Engineer: The target is methylglyoxal synthase: MAVKSVALVAHDNKKKELVDWVADNRTRFAPLKLYATGTTGRLLRDNLERNDIHCLLSGPLGGDQQIGAKIAEGEIDLLVFFWDPLEPQPHDPDIKALLRIAALWNIPVACNRATAEFILTSAYMTDDRHQPKKPDFSDYTGRSVSA

The starting design is a 94-residue minibinder: GDPLEELKRILRPFGLDELVKRILENGEEIDYALFKGEAGSFLAMLLLALRHIRREKGYDALAERVRRFAAVFRAYASQFDEEEFRESVARREN

Predicted starting complex, target first:
């Protein structure tokens, strides 16, 4: 399934880079449904002049959990998360959970601009024949428990 | 059987069955401050997804998704001892 919705998340020191990158690629983002957390969502609305950006809570207030839930619902096809590797965050465990959900649902994830650019320019962004396999979860039944 | 009862049964050893009732049966909003650590946040993501599915797609869609998610909950929760897991989800009552 082609990518139709994207989550855009950035740590404070990466927010400007994320917003600038999205603005530089405005035409590629125009047909996409966009979700963003906290201040990033407001900055994107202002810079892109798009009122249709879904602004979720900030990460510390539950925005990461909102993103993870939407991935599990099948409402987010791509996670772009410009992470600051030099600044530990109090909500880093929420970020680990988010990445775990994204892995379980097998959606593409970009943690920096270079990876995001590879994904955004991929023919798979618009190829409806590309269907990343979702795990059927049968492998996680706990059948190895010998109790 | 009732998929919500199955989910509550899976989560009862961890003290989370009443949270399932509050969020999924009674429709309470999720207080994200009650969910700490990676395990708690992971649970909150799944519970919020199920709550939204119930609201948007109805109980039959919820039941189908609970059956799929129950295996994930069971596999993930089984990797923790019960006290560690309860502490990772944070205190939710006064």
């Amino acid at each position: 399934m082609a990518v139709k919705s994207v989550a855009l998340v950035a740590h404070d020191n990466k927010k400007k880079e994320l917003v600038d990158w999205v603005a530089d690629n405005r035409t590629r983002f125009a047909p996409l449904k966009l979700y963003a957390t906290g201040t990033t969502g407001r900055l994107l609305r202002d810079n892109l002049e798009r009122n249709d950006i879904h602004c979720l809570l900030s990460g510390p207030l539950g925005g990461d959990q909102q993103i993870g839930a939407k991935i599990a619902e099948g409402e987010i096809d791509l996670l772009v998360f410009f992470w600051d590797p030099l600044e530990p965050q109090p909500h880093d465990p929420d970020i680990k959970a988010l990445l775990r959900i994204a892995a379980l649902w097998n959606i593409p994830v970009a943690c920096n601009r270079a990876t995001a650019e590879f994904i955004l320019t991929s023919a798979y962004m618009t190829d409806d024949r590309h269907q990343p396999k979702k795990p059927d979860f049968s492998d996680y039944t706990g059948r190895s428990v010998s109790a | 059987g009732d998929p919500l009862e199955e989910l509550k049964r899976i989560l009862r050893p961890f003290g989370l069955d009443e949270l399932v009732k509050r969020i999924l049966e009674n429709g309470e909003e999720i207080d994200y401050a009650l969910f700490k650590g990676e395990a708690g946040s992971f649970l909150a993501m799944l519970l919020l997804a199920l709550r939204h599915i119930r609201r948007e797609k109805g109980y039959d869609a919820l039941a189908e998704r609970v059956r799929r998610f129950a295996a994930v909950f069971r596999a993930y929760a089984s990797q923790f001892d019960e006290e560690e897991f309860r502490e990772s989800v944070a205190r939710r009552e006064n």

Where do they meet?

Analyst: At a mostly helical site. Target A69, A72, A97, L98, I101, L104 and W105 form a nonpolar surface, bordered by polar residues such as Q65, E73, D94 and R100. The binder covers it with helices 3 and 4 and a loop. All structures and outcomes here are computed by a prediction model, and real binding may differ.

Engineer: What does Y32F do, in the binder's loop?

Analyst: Predicted binding is stronger. The ring lies against target G62 and Q65 both before and after. Tyrosine's hydroxyl has no apparent hydrogen-bond partner on the target, so removing it may spare the cost of shedding its water. This mutant becomes the running best.

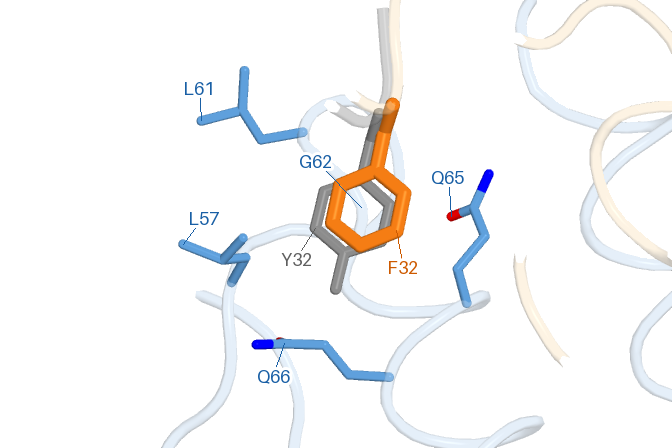
Y32F near target G62 and Q65, with the old side chain gray, the new one orange and target residues blue. In every panel, a dashed line is a polar contact in that particular model; the text follows the consensus of the predictions, so the two can differ.

Engineer: And A49Y, in helix 3?

Analyst: The predicted effect is negative. Alanine rests on target A69, while tyrosine also reaches A72 and E73. However, binder H52 loses its hydrogen bond to E73, and binder F69 loses contact with A72. The large ring seems to crowd its neighbors out, so A49 stays.

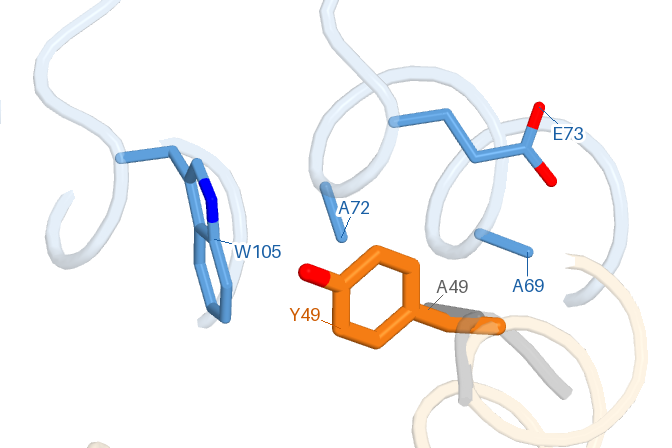
A49Y with target A69, A72, E73 and W105.

Engineer: What about E38D, in the same helix?

Analyst: It is predicted to weaken binding. Glutamate lies along target P93, K96 and A97 and forms a salt bridge with R100. The shorter aspartate keeps that bridge and adds one to K96, but leaves P93 and A97. Nearby binder residues gain polar contacts with target Q65 and D94, which apparently do not make up for the lost packing. E38 remains.

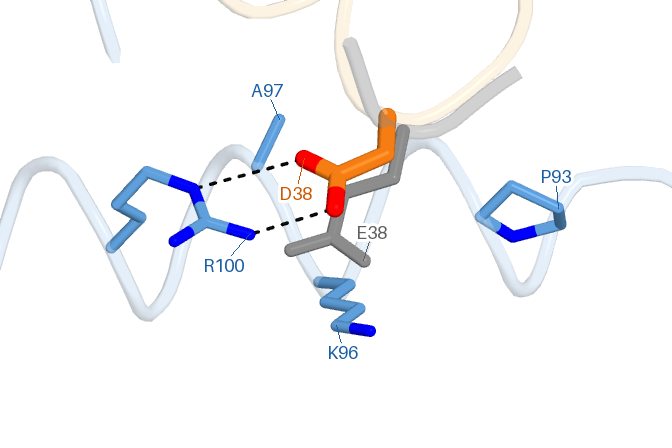
E38D with target P93, K96, A97 and R100.

Engineer: How does A49K fare?

Analyst: Predicted binding is greatly reduced. The model cannot place this mutant reliably, so its contacts are unknown. A long, charged side chain probably fits poorly where alanine meets target A69, even with the acidic E73 nearby. The edit is dropped.

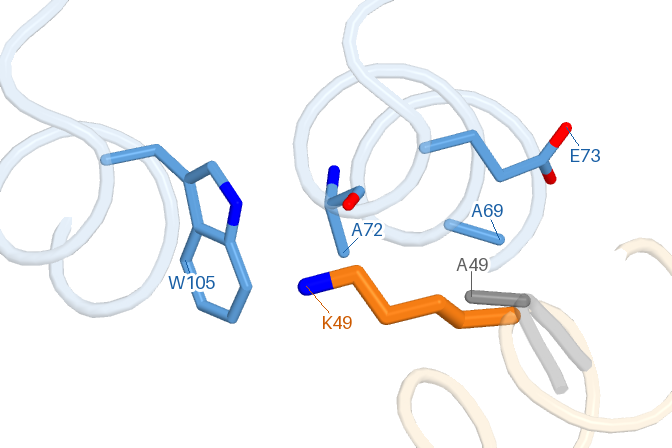
A49K laid onto the earlier design's pose, with target A69, A72, E73 and W105.

Engineer: Suppose F42Q in helix 3 comes with A71P in helix 4?

Analyst: That mutant is less likely to bind, by the model. Phenylalanine covers target R100, I101 and L104, whereas glutamine only grazes A97 and R100. Position 71 shifts from target Y140 and T141 to F137 and Y140, and binder R68 trades contact with F137 for a hydrogen bond to target P135's backbone. Uncovering nonpolar surface is a plausible cost, but this mutant cannot separate the edits. Neither is kept.

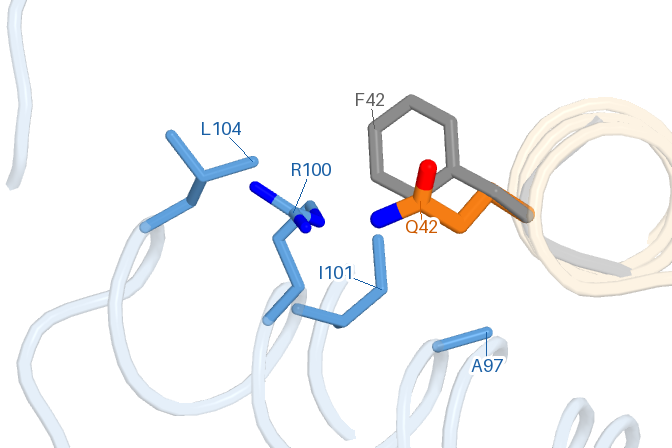
F42Q with target A97, R100, I101 and L104.

Engineer: And A49G together with R65W, in helix 4?

Analyst: The predicted effect is strongly negative. Beforehand, binder A49 sits on target A69 and binder R65 just brushes A72; afterwards, no trustworthy arrangement emerges. Glycine may loosen the helix, or tryptophan may be too bulky. The running best stands.

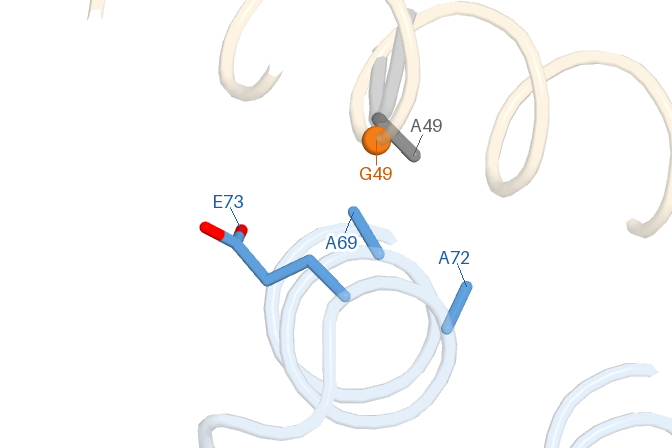
A49G with target A69, A72 and E73.

Engineer: What happens with E38Y and F42Y?

Analyst: Predicted binding is much weaker, and the binder's placement becomes uncertain. E38Y removes the charge that pairs with target R100, while F42Y adds a hydroxyl to the ring lying on I101 and L104. Either could be responsible, and both are discarded.

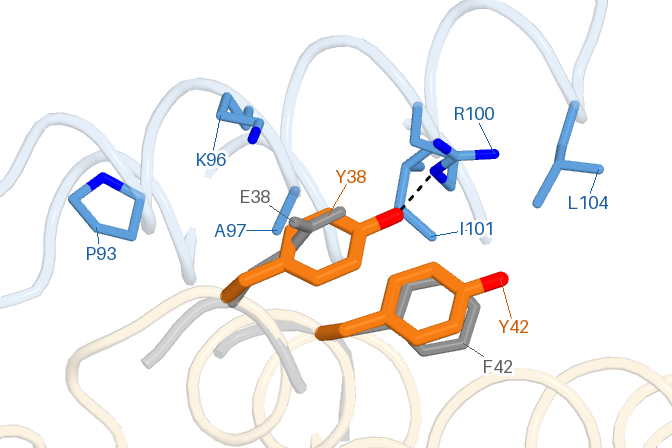
E38Y and F42Y with target P93, K96, A97, R100, I101 and L104.

Engineer: What does F69W do, in helix 4?

Analyst: It is predicted to strengthen binding. Tryptophan keeps phenylalanine's contacts with target A72 and W105 and extends to F137. Its broader ring probably buries more of this aromatic patch. The running best now carries Y32F and F69W.

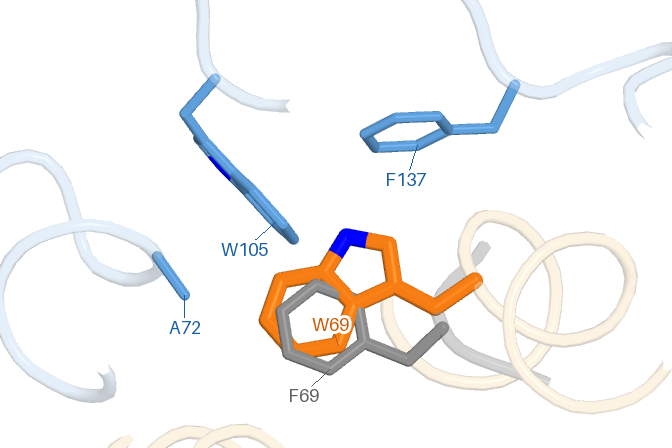
F69W with target A72, W105 and F137.

Engineer: What if E38D is paired with A49G?

Analyst: This mutant is far less likely to bind, by the model. Aspartate keeps the salt bridge to target R100 but again leaves P93 and A97. Glycine hardly reaches target A69 and E73, both of which alanine contacts in the running best. Each edit thins the packing, so both may contribute, and neither is carried forward.

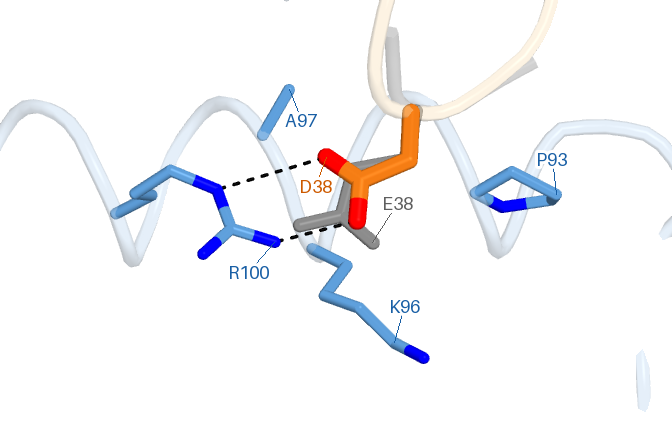
E38D with target P93, K96, A97 and R100.

Engineer: How about R68Q and Y76D, both in helix 4?

Analyst: Predicted binding is improved. Position 68 only skims target F137, as arginine or as glutamine. At 76, a ring resting on target R100 gives way to an aspartate that forms a salt bridge with it. That charge pairing is a reasonable explanation, though neither edit appears alone. Both join the running best.

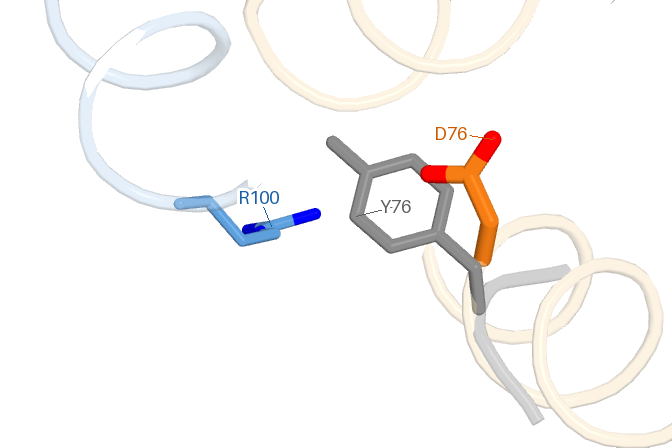
Y76D with target R100.

Engineer: And A71P by itself?

Analyst: Predicted binding is essentially unchanged. Proline touches target Y140 just as alanine does. Proline often disrupts helices, but it seems tolerated here. This suggests that F42Q was the costly edit in their earlier pairing, although the running best has changed since. A71 stays.

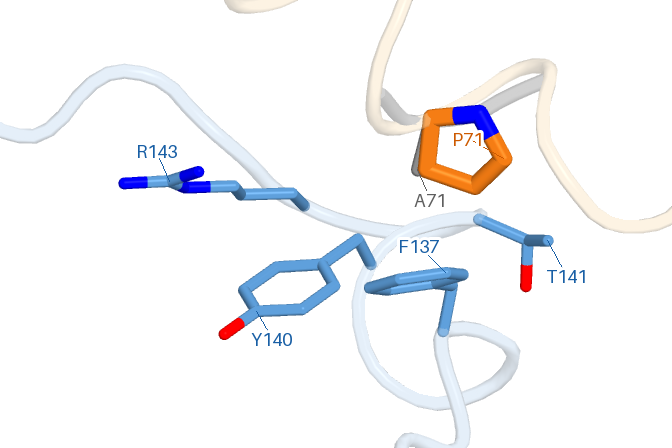
A71P with target F137, Y140, T141 and R143.

Engineer: What does A49P do?

Analyst: The predicted effect is sharply negative. Proline still meets target A69 and E73, but binder L48 loses target Q66, while binder F32 picks up L57. Proline cannot donate a backbone hydrogen bond, so it may distort helix 3 where it lies against the target. Alanine is retained.

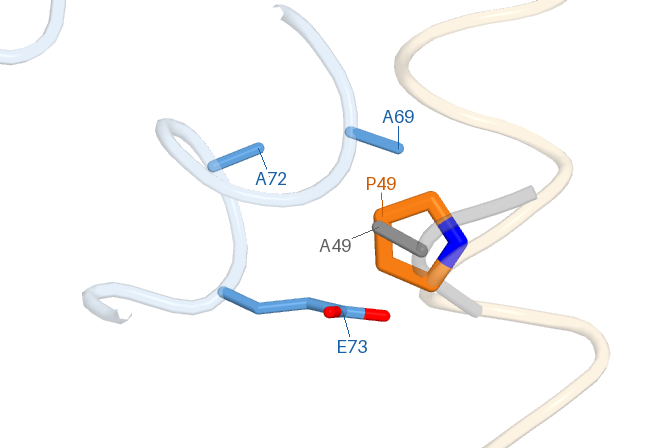
A49P with target A69, A72 and E73.

Engineer: What about H52N, in helix 3, with A71P?

Analyst: The predicted effect is roughly neutral. Like histidine, asparagine lies against target E73 and hydrogen-bonds to it, so it appears able to fill the same role. Proline keeps target Y140 and adds T141, while binder E56 comes near the similarly charged E73. Small gains and losses could be cancelling. The running best does not change.

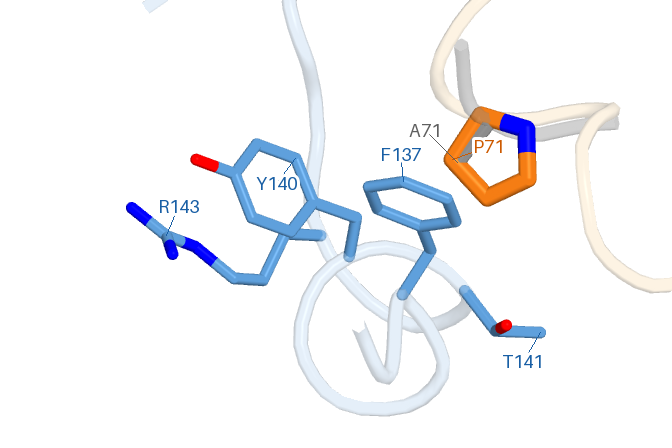
A71P with target F137, Y140, T141 and R143.

Engineer: And W69M?

Analyst: Predicted binding is weaker. Methionine holds on to target W105 and F137 but loses A72, and binder A49 slips off target E73. A slim, flexible chain probably fills this space less well than a broad ring. W69 is kept.

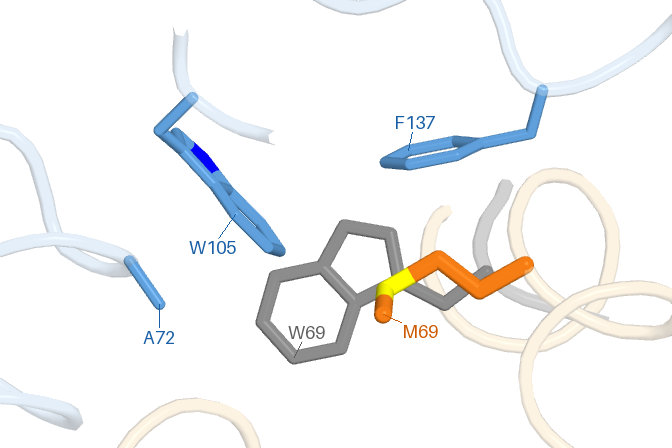
W69M with target A72, W105 and F137.

Engineer: How does F42M with A71P turn out?

Analyst: Predicted binding is reduced. Methionine keeps target R100 and I101 and gains A97, but gives up L104, and binder E38 loses target P93. Proline adds target F137 to Y140, and binder Q68 hydrogen-bonds to target P135's backbone. Because A71P alone makes little difference on this same design, F42M is the likely cause. Neither edit is adopted.

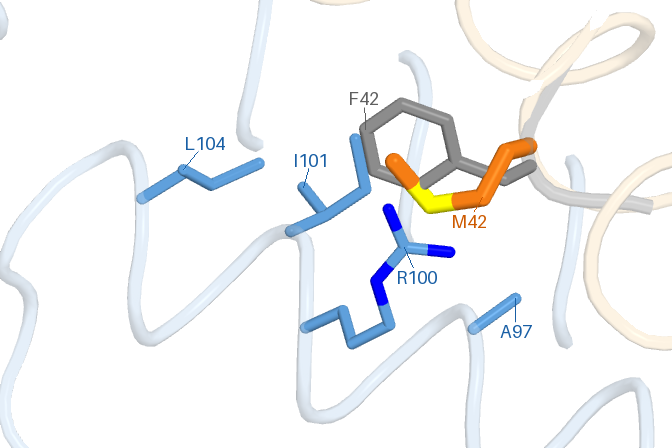
F42M with target A97, R100, I101 and L104.

Engineer: Which design is best overall?

Analyst: The one carrying Y32F, R68Q, F69W and Y76D. Its predicted binding is much stronger than the starting design's, and the model is confident about its interface.

Its sequence is: GDPLEELKRILRPFGLDELVKRILENGEEIDFALFKGEAGSFLAMLLLALRHIRREKGYDALAERVRQWAAVFRADASQFDEEEFRESVARREN

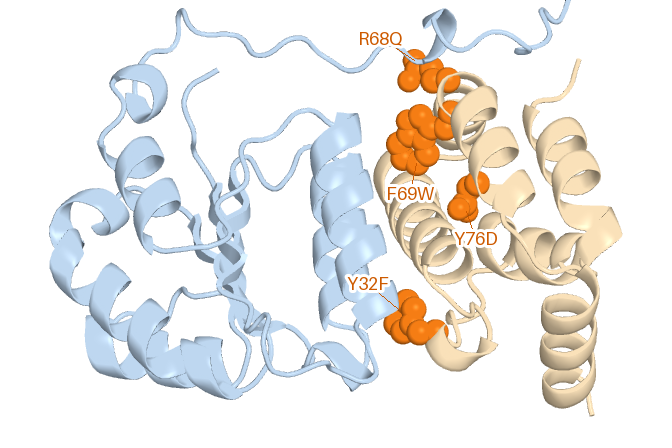
The final complex, with the target pale blue, the binder pale orange and side chains that differ from the start as orange spheres.

Engineer: So what does this target want from a binder?

Analyst: The predictions favor a close-fitting nonpolar core with polar partners around it. Binder position 42 suits phenylalanine, over target I101 and L104. Position 69 suits tryptophan, spanning target A72, W105 and F137, and position 32 prefers phenylalanine to tyrosine. Position 49 does best as alanine, small and helix-friendly against target A69. Binder M45, L46, L48 and V72 complete the packing, and S41 hydrogen-bonds to target Q65 and D94, though none of these is varied.

Around the core, the model favors acidic partners for target R100: glutamate at 38, long enough to lie along P93 and A97, and probably aspartate at 76, which is seen only alongside R68Q. Histidine or asparagine at 52 can pair with target E73, and 71 accepts alanine or proline.

The predictions argue against bulky residues or proline at 49, and probably glycine too. They also disfavor shortening E38 or giving up the ring at 69 and, it appears, at 42.